# Swap by swap: designing a minibinder for RpfG

The target was the cyclic di-GMP phosphodiesterase response regulator RpfG, from Bacillota.

Target sequence: MIKTRYKIQEYFSKETKIHCNRVEQYTKAMAEELRLSEYDTKMLTVAARYHDIGKYYIPEKILNAPRPLTGLERKVIDMHAYYGYEACMEYGLEKDICELILLHHGTHKYRTLTDEQISDFAKEYFQILMAADIYDALISDRVYRRAMDHDRALDIVAENPEIKRWVFLALEKISLC

Starting binder sequence: MSRRRKKLTKEEEEELFKKTIREVKKLYEMLIKKLEENGVEVDDEFKEQFEKFLELAERRHRR

Computed backbone of the complex, before any changes:
Amino acid sequence: MIKTRYKIQEYFSKETKIHCNRVEQYTKAMAEELRLSEYDTKMLTVAARYHDIGKYYIPEKILNAPRPLTGLERKVIDMHAYYGYEACMEYGLEKDICELILLHHGTHKYRTLTDEQISDFAKEYFQILMAADIYDALISDRVYRRAMDHDRALDIVAENPEIKRWVFLALEKISLC
Amino acid sequence: MSRRRKKLTKEEEEELFKKTIREVKKLYEMLIKKLEENGVEVDDEFKEQFEKFLELAERRHRR
């Protein structure tokens, strides 16, 4: 179980590993800015570290396409949140971590759980991970797209209807440091 | 925040799992169809990645 999890991470590109490390750093800083408990911060930081592990199950041809993705391709790629949930549950990670990973692309993705099966913690705090993930993706160079400037990236995060203002403000504050 | 979770019956869990896998398979079938319509060849690597996930999900569900 643990070996399989680490083996999957070894297949990821250097860029993916760097992205996950930065998202972990942003997520930790946001949780600390919001004064979350040590336990809650840990759940978020570990979820950030492993949030993209489900990409192992996405066909590489569409995952690494050197072109804009179609809407259908986007939907398929977004399933990595659910795939990551299943992988992390199989590896025995805490349910809070797995649920944060499940939700990090929004509350309307395919999954095996109903809303009553997911904790209120995950349903509230996934926004922190989601905001950090979107922000890092926007300010980073991609094969297809150049990095976006900081202020424009923040505007896009602020426009996301699933990210409440208190989460956005935490991201904005830690990004100025 | 509350960490309470509602427990489902075995029958409810089975139904939810089957529904979820059915929707995932449908999404992949739609993608494959669109790629083929646009002249993109769908090779064995493409199918293998998805099959690995199905194996993971079935294994976890059985536990």

All the structures and binding effects described here were predicted by computer, and none was measured.

## Round 1: L16M and V40R

Following L16M and V40R, predicted binding fell sharply, so the starting design remained the reference, meaning the best design so far. L16, in the binder's first helix, had rested against the target's T112 and L113, while the binder's loop residue V40 had no steady partner. The variant could not be placed reliably on the target, leaving the cause unclear.

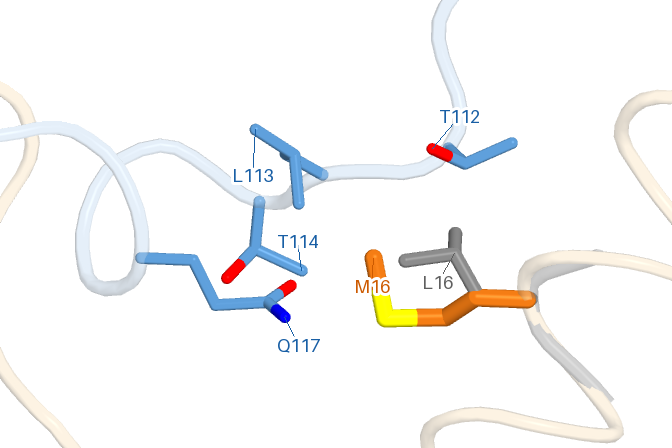
L16M laid onto the earlier pose, with the old side chain in gray, the new one in orange and target residues T112, L113, T114 and Q117 in blue. Only one of the repeated predictions is pictured each time, with dashes for its possible hydrogen bonds; the description keeps to bonds found in a majority of the models.

## Round 2: R4Y, L16F, L27D and L35T

With R4Y, L16F, L27D and L35T, modelled binding suffered badly, and the swaps were dropped. No dependable pose emerged. In the reference, the binder's R4 and L35 only grazed the target, but L27 lay against target residues K75, V76 and M79. Burying a charged aspartate there could be costly, although that swap was not tested alone.

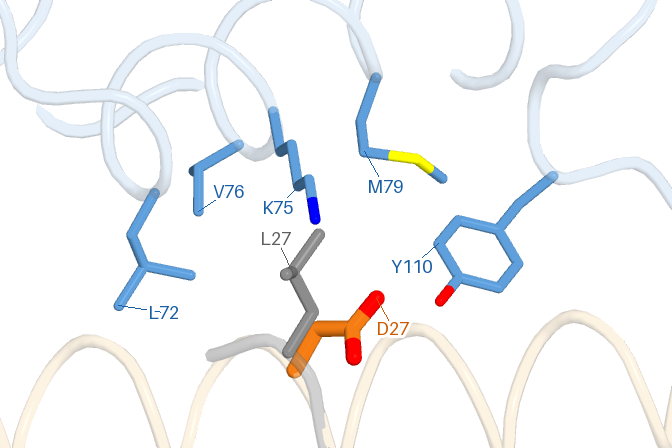
L27D laid onto the earlier pose, near target residues L72, K75, V76 and M79.

## Round 3: M30E

With M30E in place, the binder was predicted to bind better, and it became the reference. Both methionine and glutamate touched the target's L72 from the first helix, so the contacts did not explain the gain. Glutamate may suit a partly exposed position, where its carbon stem can meet a leucine while its charge stays in water.

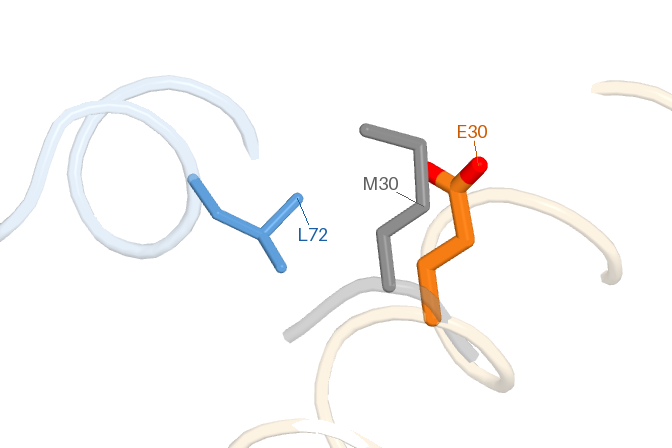
M30E beside the target's L72.

## Round 4: Y28F and F53M

Against the reference, Y28F with F53M lost heavily on predicted binding and was discarded. The binder's Y28 had only brushed the target's P59, whereas F53, in the second helix, had nestled among target residues Y57, Y82, Y83 and E86. Taking an aromatic ring out of that tyrosine cluster was a plausible cause, but the variant gave no trustworthy pose to inspect.

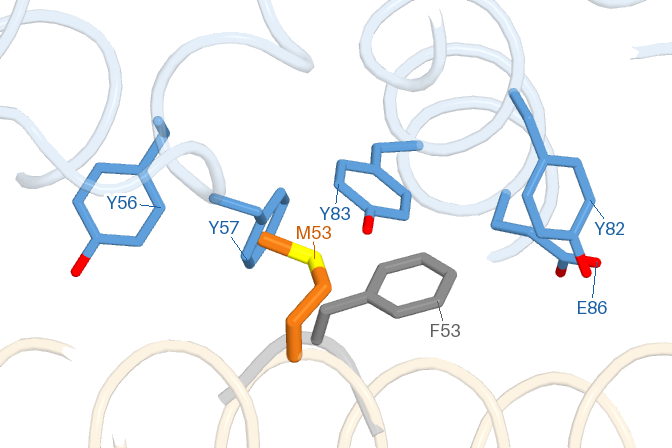
F53M laid onto the earlier pose, among target residues Y57, Y82, Y83 and E86.

## Round 5: Y28L and L31N

Following Y28L and L31N, computed binding was greatly reduced, and the reference stood. Again the model found no convincing placement. The binder's L31 had sat against the target's L72 and V76, greasy side chains that offer asparagine no hydrogen bonds. However, this round and the previous one both replaced the binder's Y28, which may have mattered more than its light contact suggested.

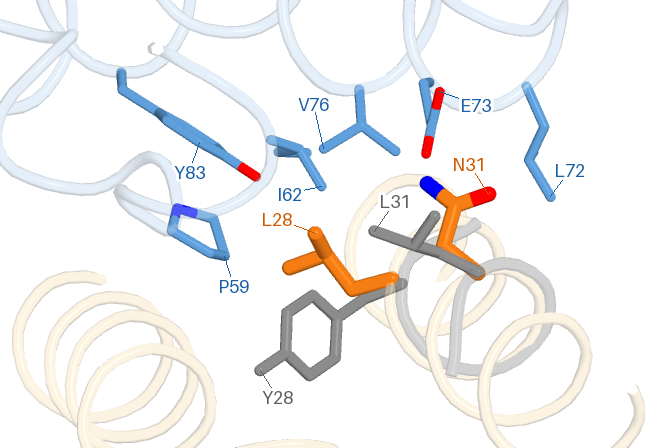
L31N and Y28L laid onto the earlier pose, near target residues P59, L72, V76 and Y83.

## Round 6: L16R, V24A, K34Q and Q49R

As for L16R, V24A, K34Q and Q49R, predicted binding improved, and all four were carried forward. In the first helix, R16 reached the target's T114, Q34 stayed on its L72, and the smaller A24 kept its Y83 while releasing M79 and Y82. In the second, position 49 moved from the target's Y57 to Y56, hydrogen bonding to the backbone.

The binder's L31 also gained target residues P59 and I62. A smaller residue 24 might have let the helix settle differently, but no single swap could take the credit.

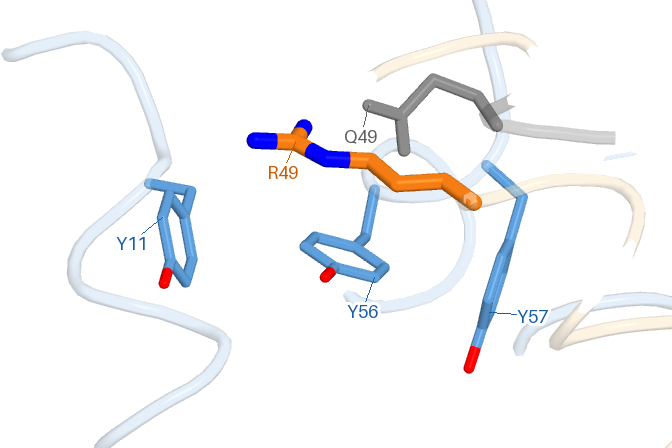
Q49R with target residues Y11, Y56 and Y57.

## Round 7: F46E and L56M

Carrying F46E and L56M, the binder was expected to hold the target better, and this became the reference. In the second helix, E46 stayed against the target's P59 and hydrogen bonded to the backbone of its E60, despite their like charges. M56 retained target residues E86, A87 and E90 but lost Y91.

Elsewhere, the binder's F17 settled onto the target's Y82, Y85 and L113. The gain could have come from either swap or both.

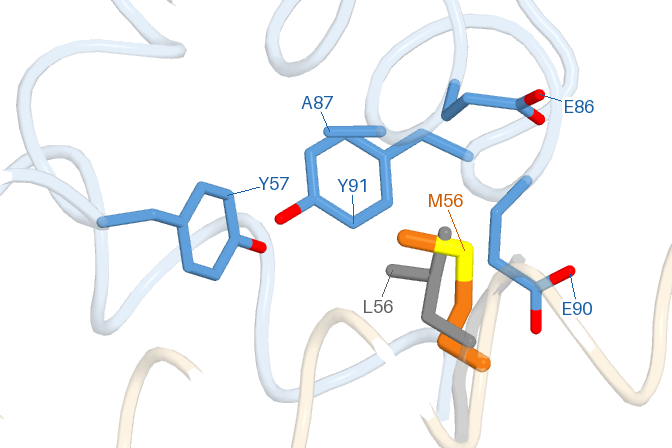
L56M with target residues E86, A87, E90 and Y91.

## Round 8: A24T, Q34Y, F50Y and F53L

Against the reference, A24T, Q34Y, F50Y and F53L lost by a wide predicted margin and were rejected. The binder's T24 hydrogen bonded to the target's Y83, while Y34 and Y50 kept their predecessors' partners. L53 gained the target's A87 but lost its Y82. Crowding around the target's Y83, or losing the binder's F53 ring, may have outweighed the new hydrogen bond.

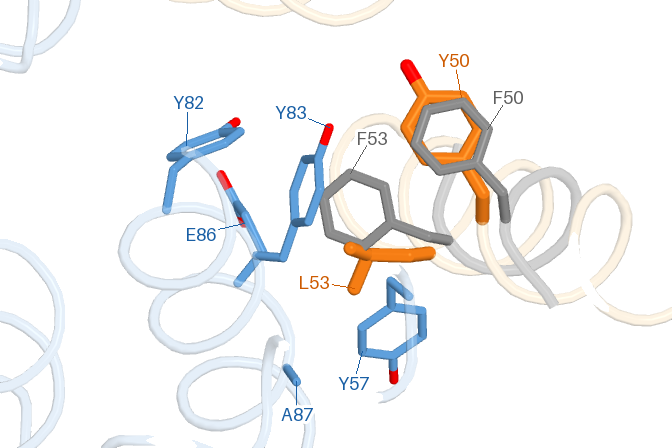
F53L and F50Y among target residues Y57, Y82, Y83, E86 and A87.

## Round 9: E13D

Following E13D, predicted binding was essentially unaltered, and the reference kept E13. The shorter acid, in the first helix, hydrogen bonded to the target's Q117 where glutamate had simply leaned on it. The binder's F17 lost its contacts while salt bridges appeared elsewhere, suggesting either that these changes offset each other or that they counted for little.

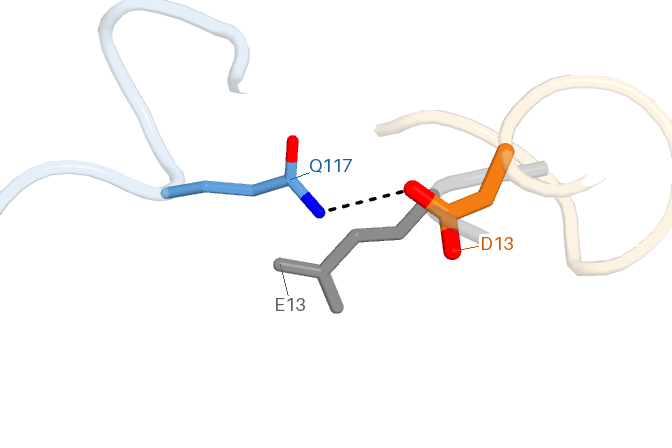
E13D beside the target's Q117.

## Round 10: E15R, L31G, E46Y and M56L

With E15R, L31G, E46Y and M56L, modelled binding was about the same, and none was kept. Binder position 15 had no steady contact either way, Y46 lost the hydrogen bond to the target's E60, and L56 regained its Y91.

Glycine gave up most of L31's packing against target residues P59, I62, E73 and V76. The contacts did not clearly explain why this was tolerated, though the other swaps might have compensated.

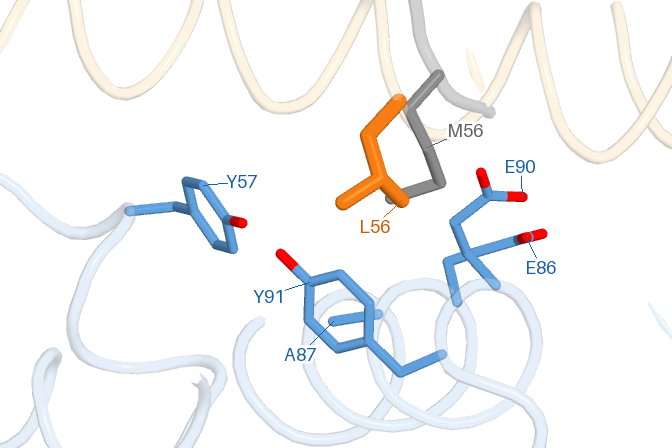
M56L with target residues E86, A87, E90 and Y91.

## Round 11: E46Y

With E46Y alone, the binder was predicted to bind about equally well, so E46 stayed. Tyrosine lay along the target's Y57, I58 and P59, and its hydrogen bond went to the backbone of Y57 instead of E60. This site apparently accepted quite different side chains, and removing the close pairing of negative charges brought no net benefit.

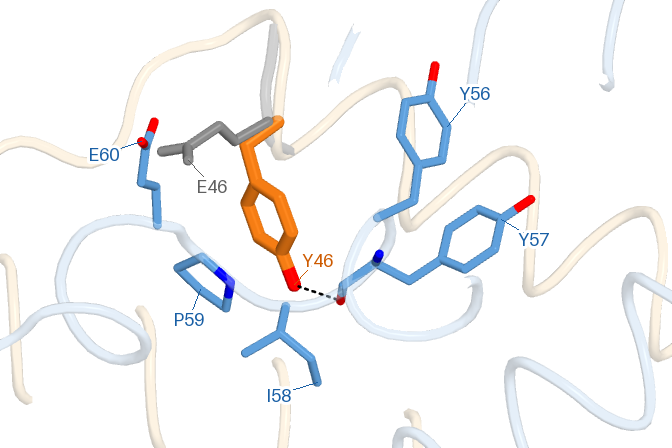
E46Y alongside target residues Y57, I58, P59 and E60.

## Round 12: K6M, A24I, F50K and R60A

Compared with the reference, K6M, A24I, F50K and R60A fell far behind on computed binding and were dropped. Alanine erased the salt bridges from the binder's R60 to the target's E86 and E90, and K50 lost phenylalanine's contact with the target's Y83. Either loss could have hurt. The binder's I24 touched more of the target than alanine had, though its bulk may have been unwelcome, and loop position 6 had little contact to lose.

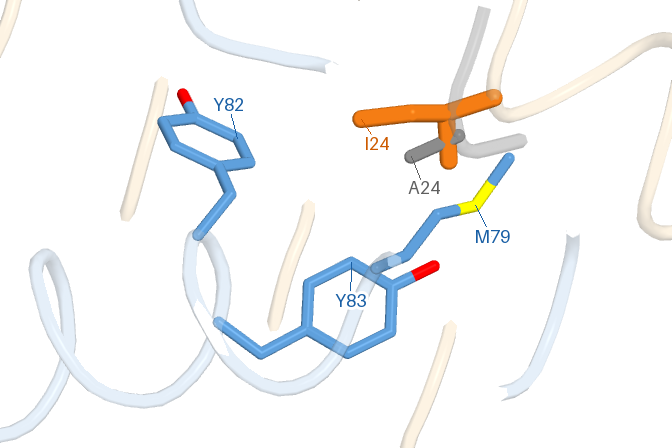
A24I with target residues M79, Y82 and Y83.

## Round 13: E30K and R60Y

Following E30K and R60Y, predicted binding was reduced, and the reference held. The new tyrosine still lay against the target's M89 and E90 but could not replace arginine's salt bridges. The binder's K30 still touched the target's L72, while reversing the charge introduced in round 3. Either change in charge might have been responsible.

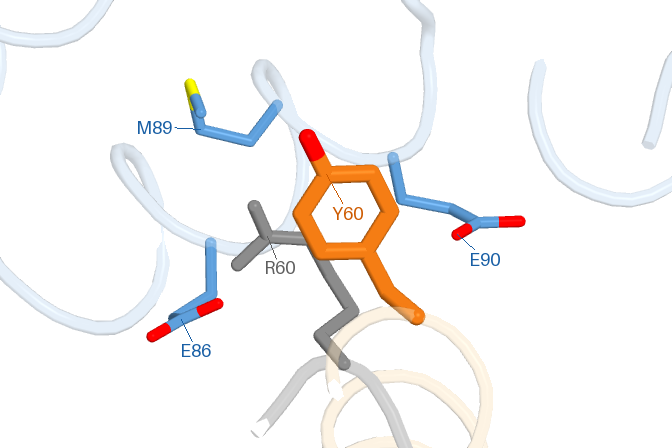
R60Y with target residues E86, M89 and E90.

## Round 14: V40F

In the case of V40F, modelled binding was largely unaffected, and valine stayed. Both side chains met the target's K61 from the loop between the binder's helices. The larger ring found no additional partner, which may be why it added nothing.

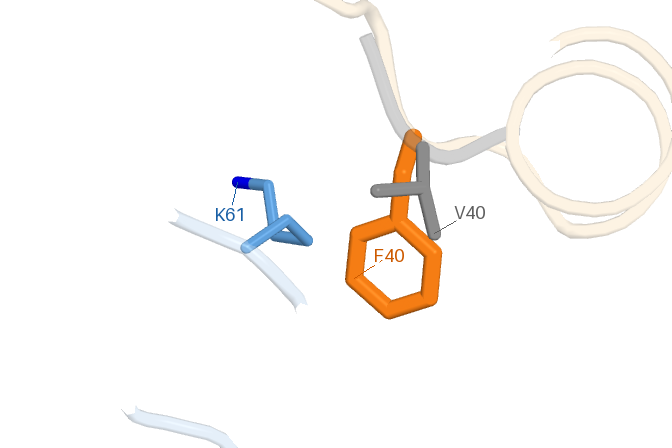
V40F beside the target's K61.

## Round 15: R49Q and F53L

With R49Q and F53L in place, the binder was expected to bind less well, and neither was adopted. Q49 kept the target's Y56 but lost its Y11. As in round 8, L53 traded the target's Y82 for A87. That repetition pointed toward a preference for phenylalanine, although position 53 had changed alongside other swaps each time.

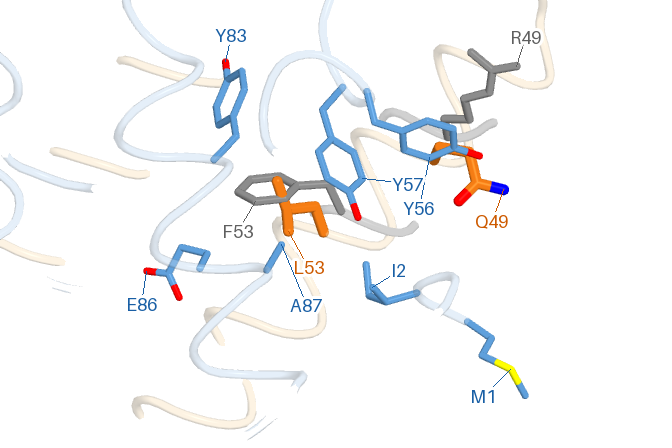
F53L and R49Q with target residues Y56, Y57, Y83, E86 and A87.

## Round 16: R49M and A57E

Against the reference, R49M and A57E lost badly on predicted binding and were set aside. M49, like glutamine before it, touched the target's Y56 but not its Y11. The binder's A57 had only skimmed the target's E86, and glutamate now pressed a like charge against it. Repulsion there could explain why this loss was so large.

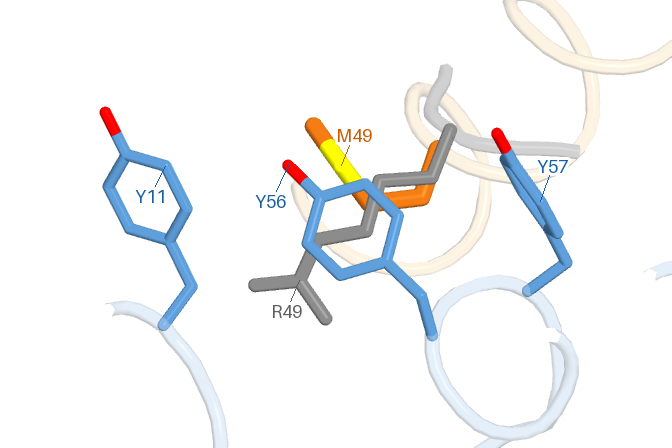
R49M with target residues Y11, Y56 and Y57.

## Round 17: K6R

Following K6R, computed binding was practically unchanged, and the reference kept K6. Lysine and arginine carry the same charge, and both merely grazed the target's E116 from the binder's opening loop.

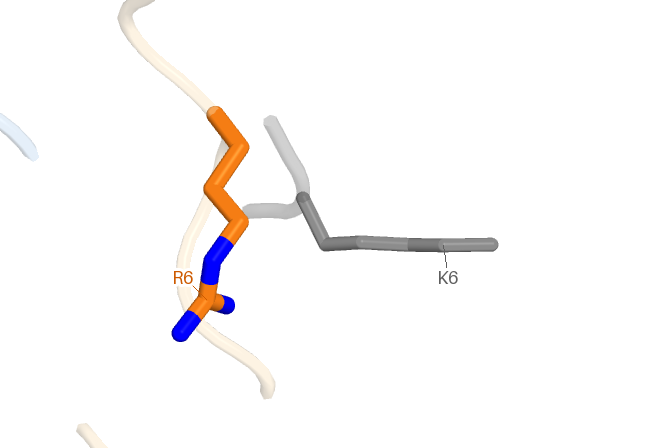
K6R, with no target residue close enough to be drawn.

## The best design

The best design came from round 7 and was predicted to bind far better than the start. It carried L16R, V24A, M30E, K34Q, F46E, Q49R and L56M.

Final binder sequence: MSRRRKKLTKEEEEERFKKTIREAKKLYEELIKQLEENGVEVDDEEKERFEKFLEMAERRHRR

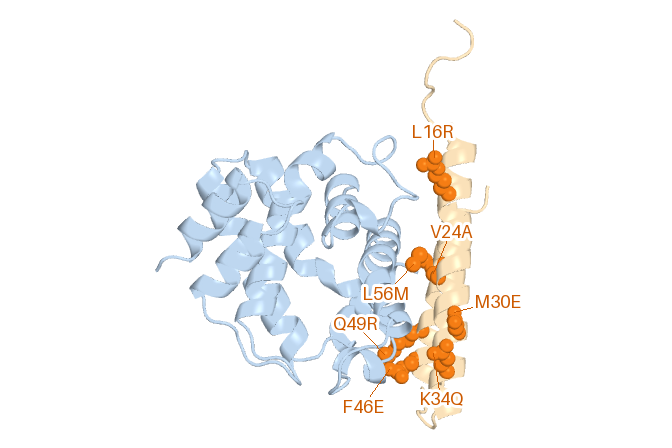
The final complex, with the target in pale blue, the binder in pale orange and side chains that differ from the start as orange spheres.

## What this target wants from a binder

On the binder's second helix, the predictions favored aromatic rings facing tyrosines and positive charges facing acids. F53 sat among the target's Y57, Y82 and Y83, with the binder's F50 also against Y83. R60 paired with the target's E86 and E90, and R59 with its E90. The best design also placed a long arginine at 49 against the target's Y11 and Y56, and a methionine at 56 over its A87.

On the first helix, the predictions favored a small alanine at 24, a hydrophobic leucine at 27 against the target's K75 and M79, and glutamate at 30 beside its L72. The binder's L31 covered the target's P59, I62 and V76, although one variant tolerated glycine there. Binder positions 6, 13, 40 and 46 each accepted a lone swap with little predicted effect.

The predictions argued against an acid at binder position 27 or 57, bulkier branched residues at 24, asparagine at 31, and replacing Y28, R49, F50, F53 or R60. Those warnings all came from combined swaps and remain inferences. Glutamate at 30 was the only predicted gain traced to a single swap.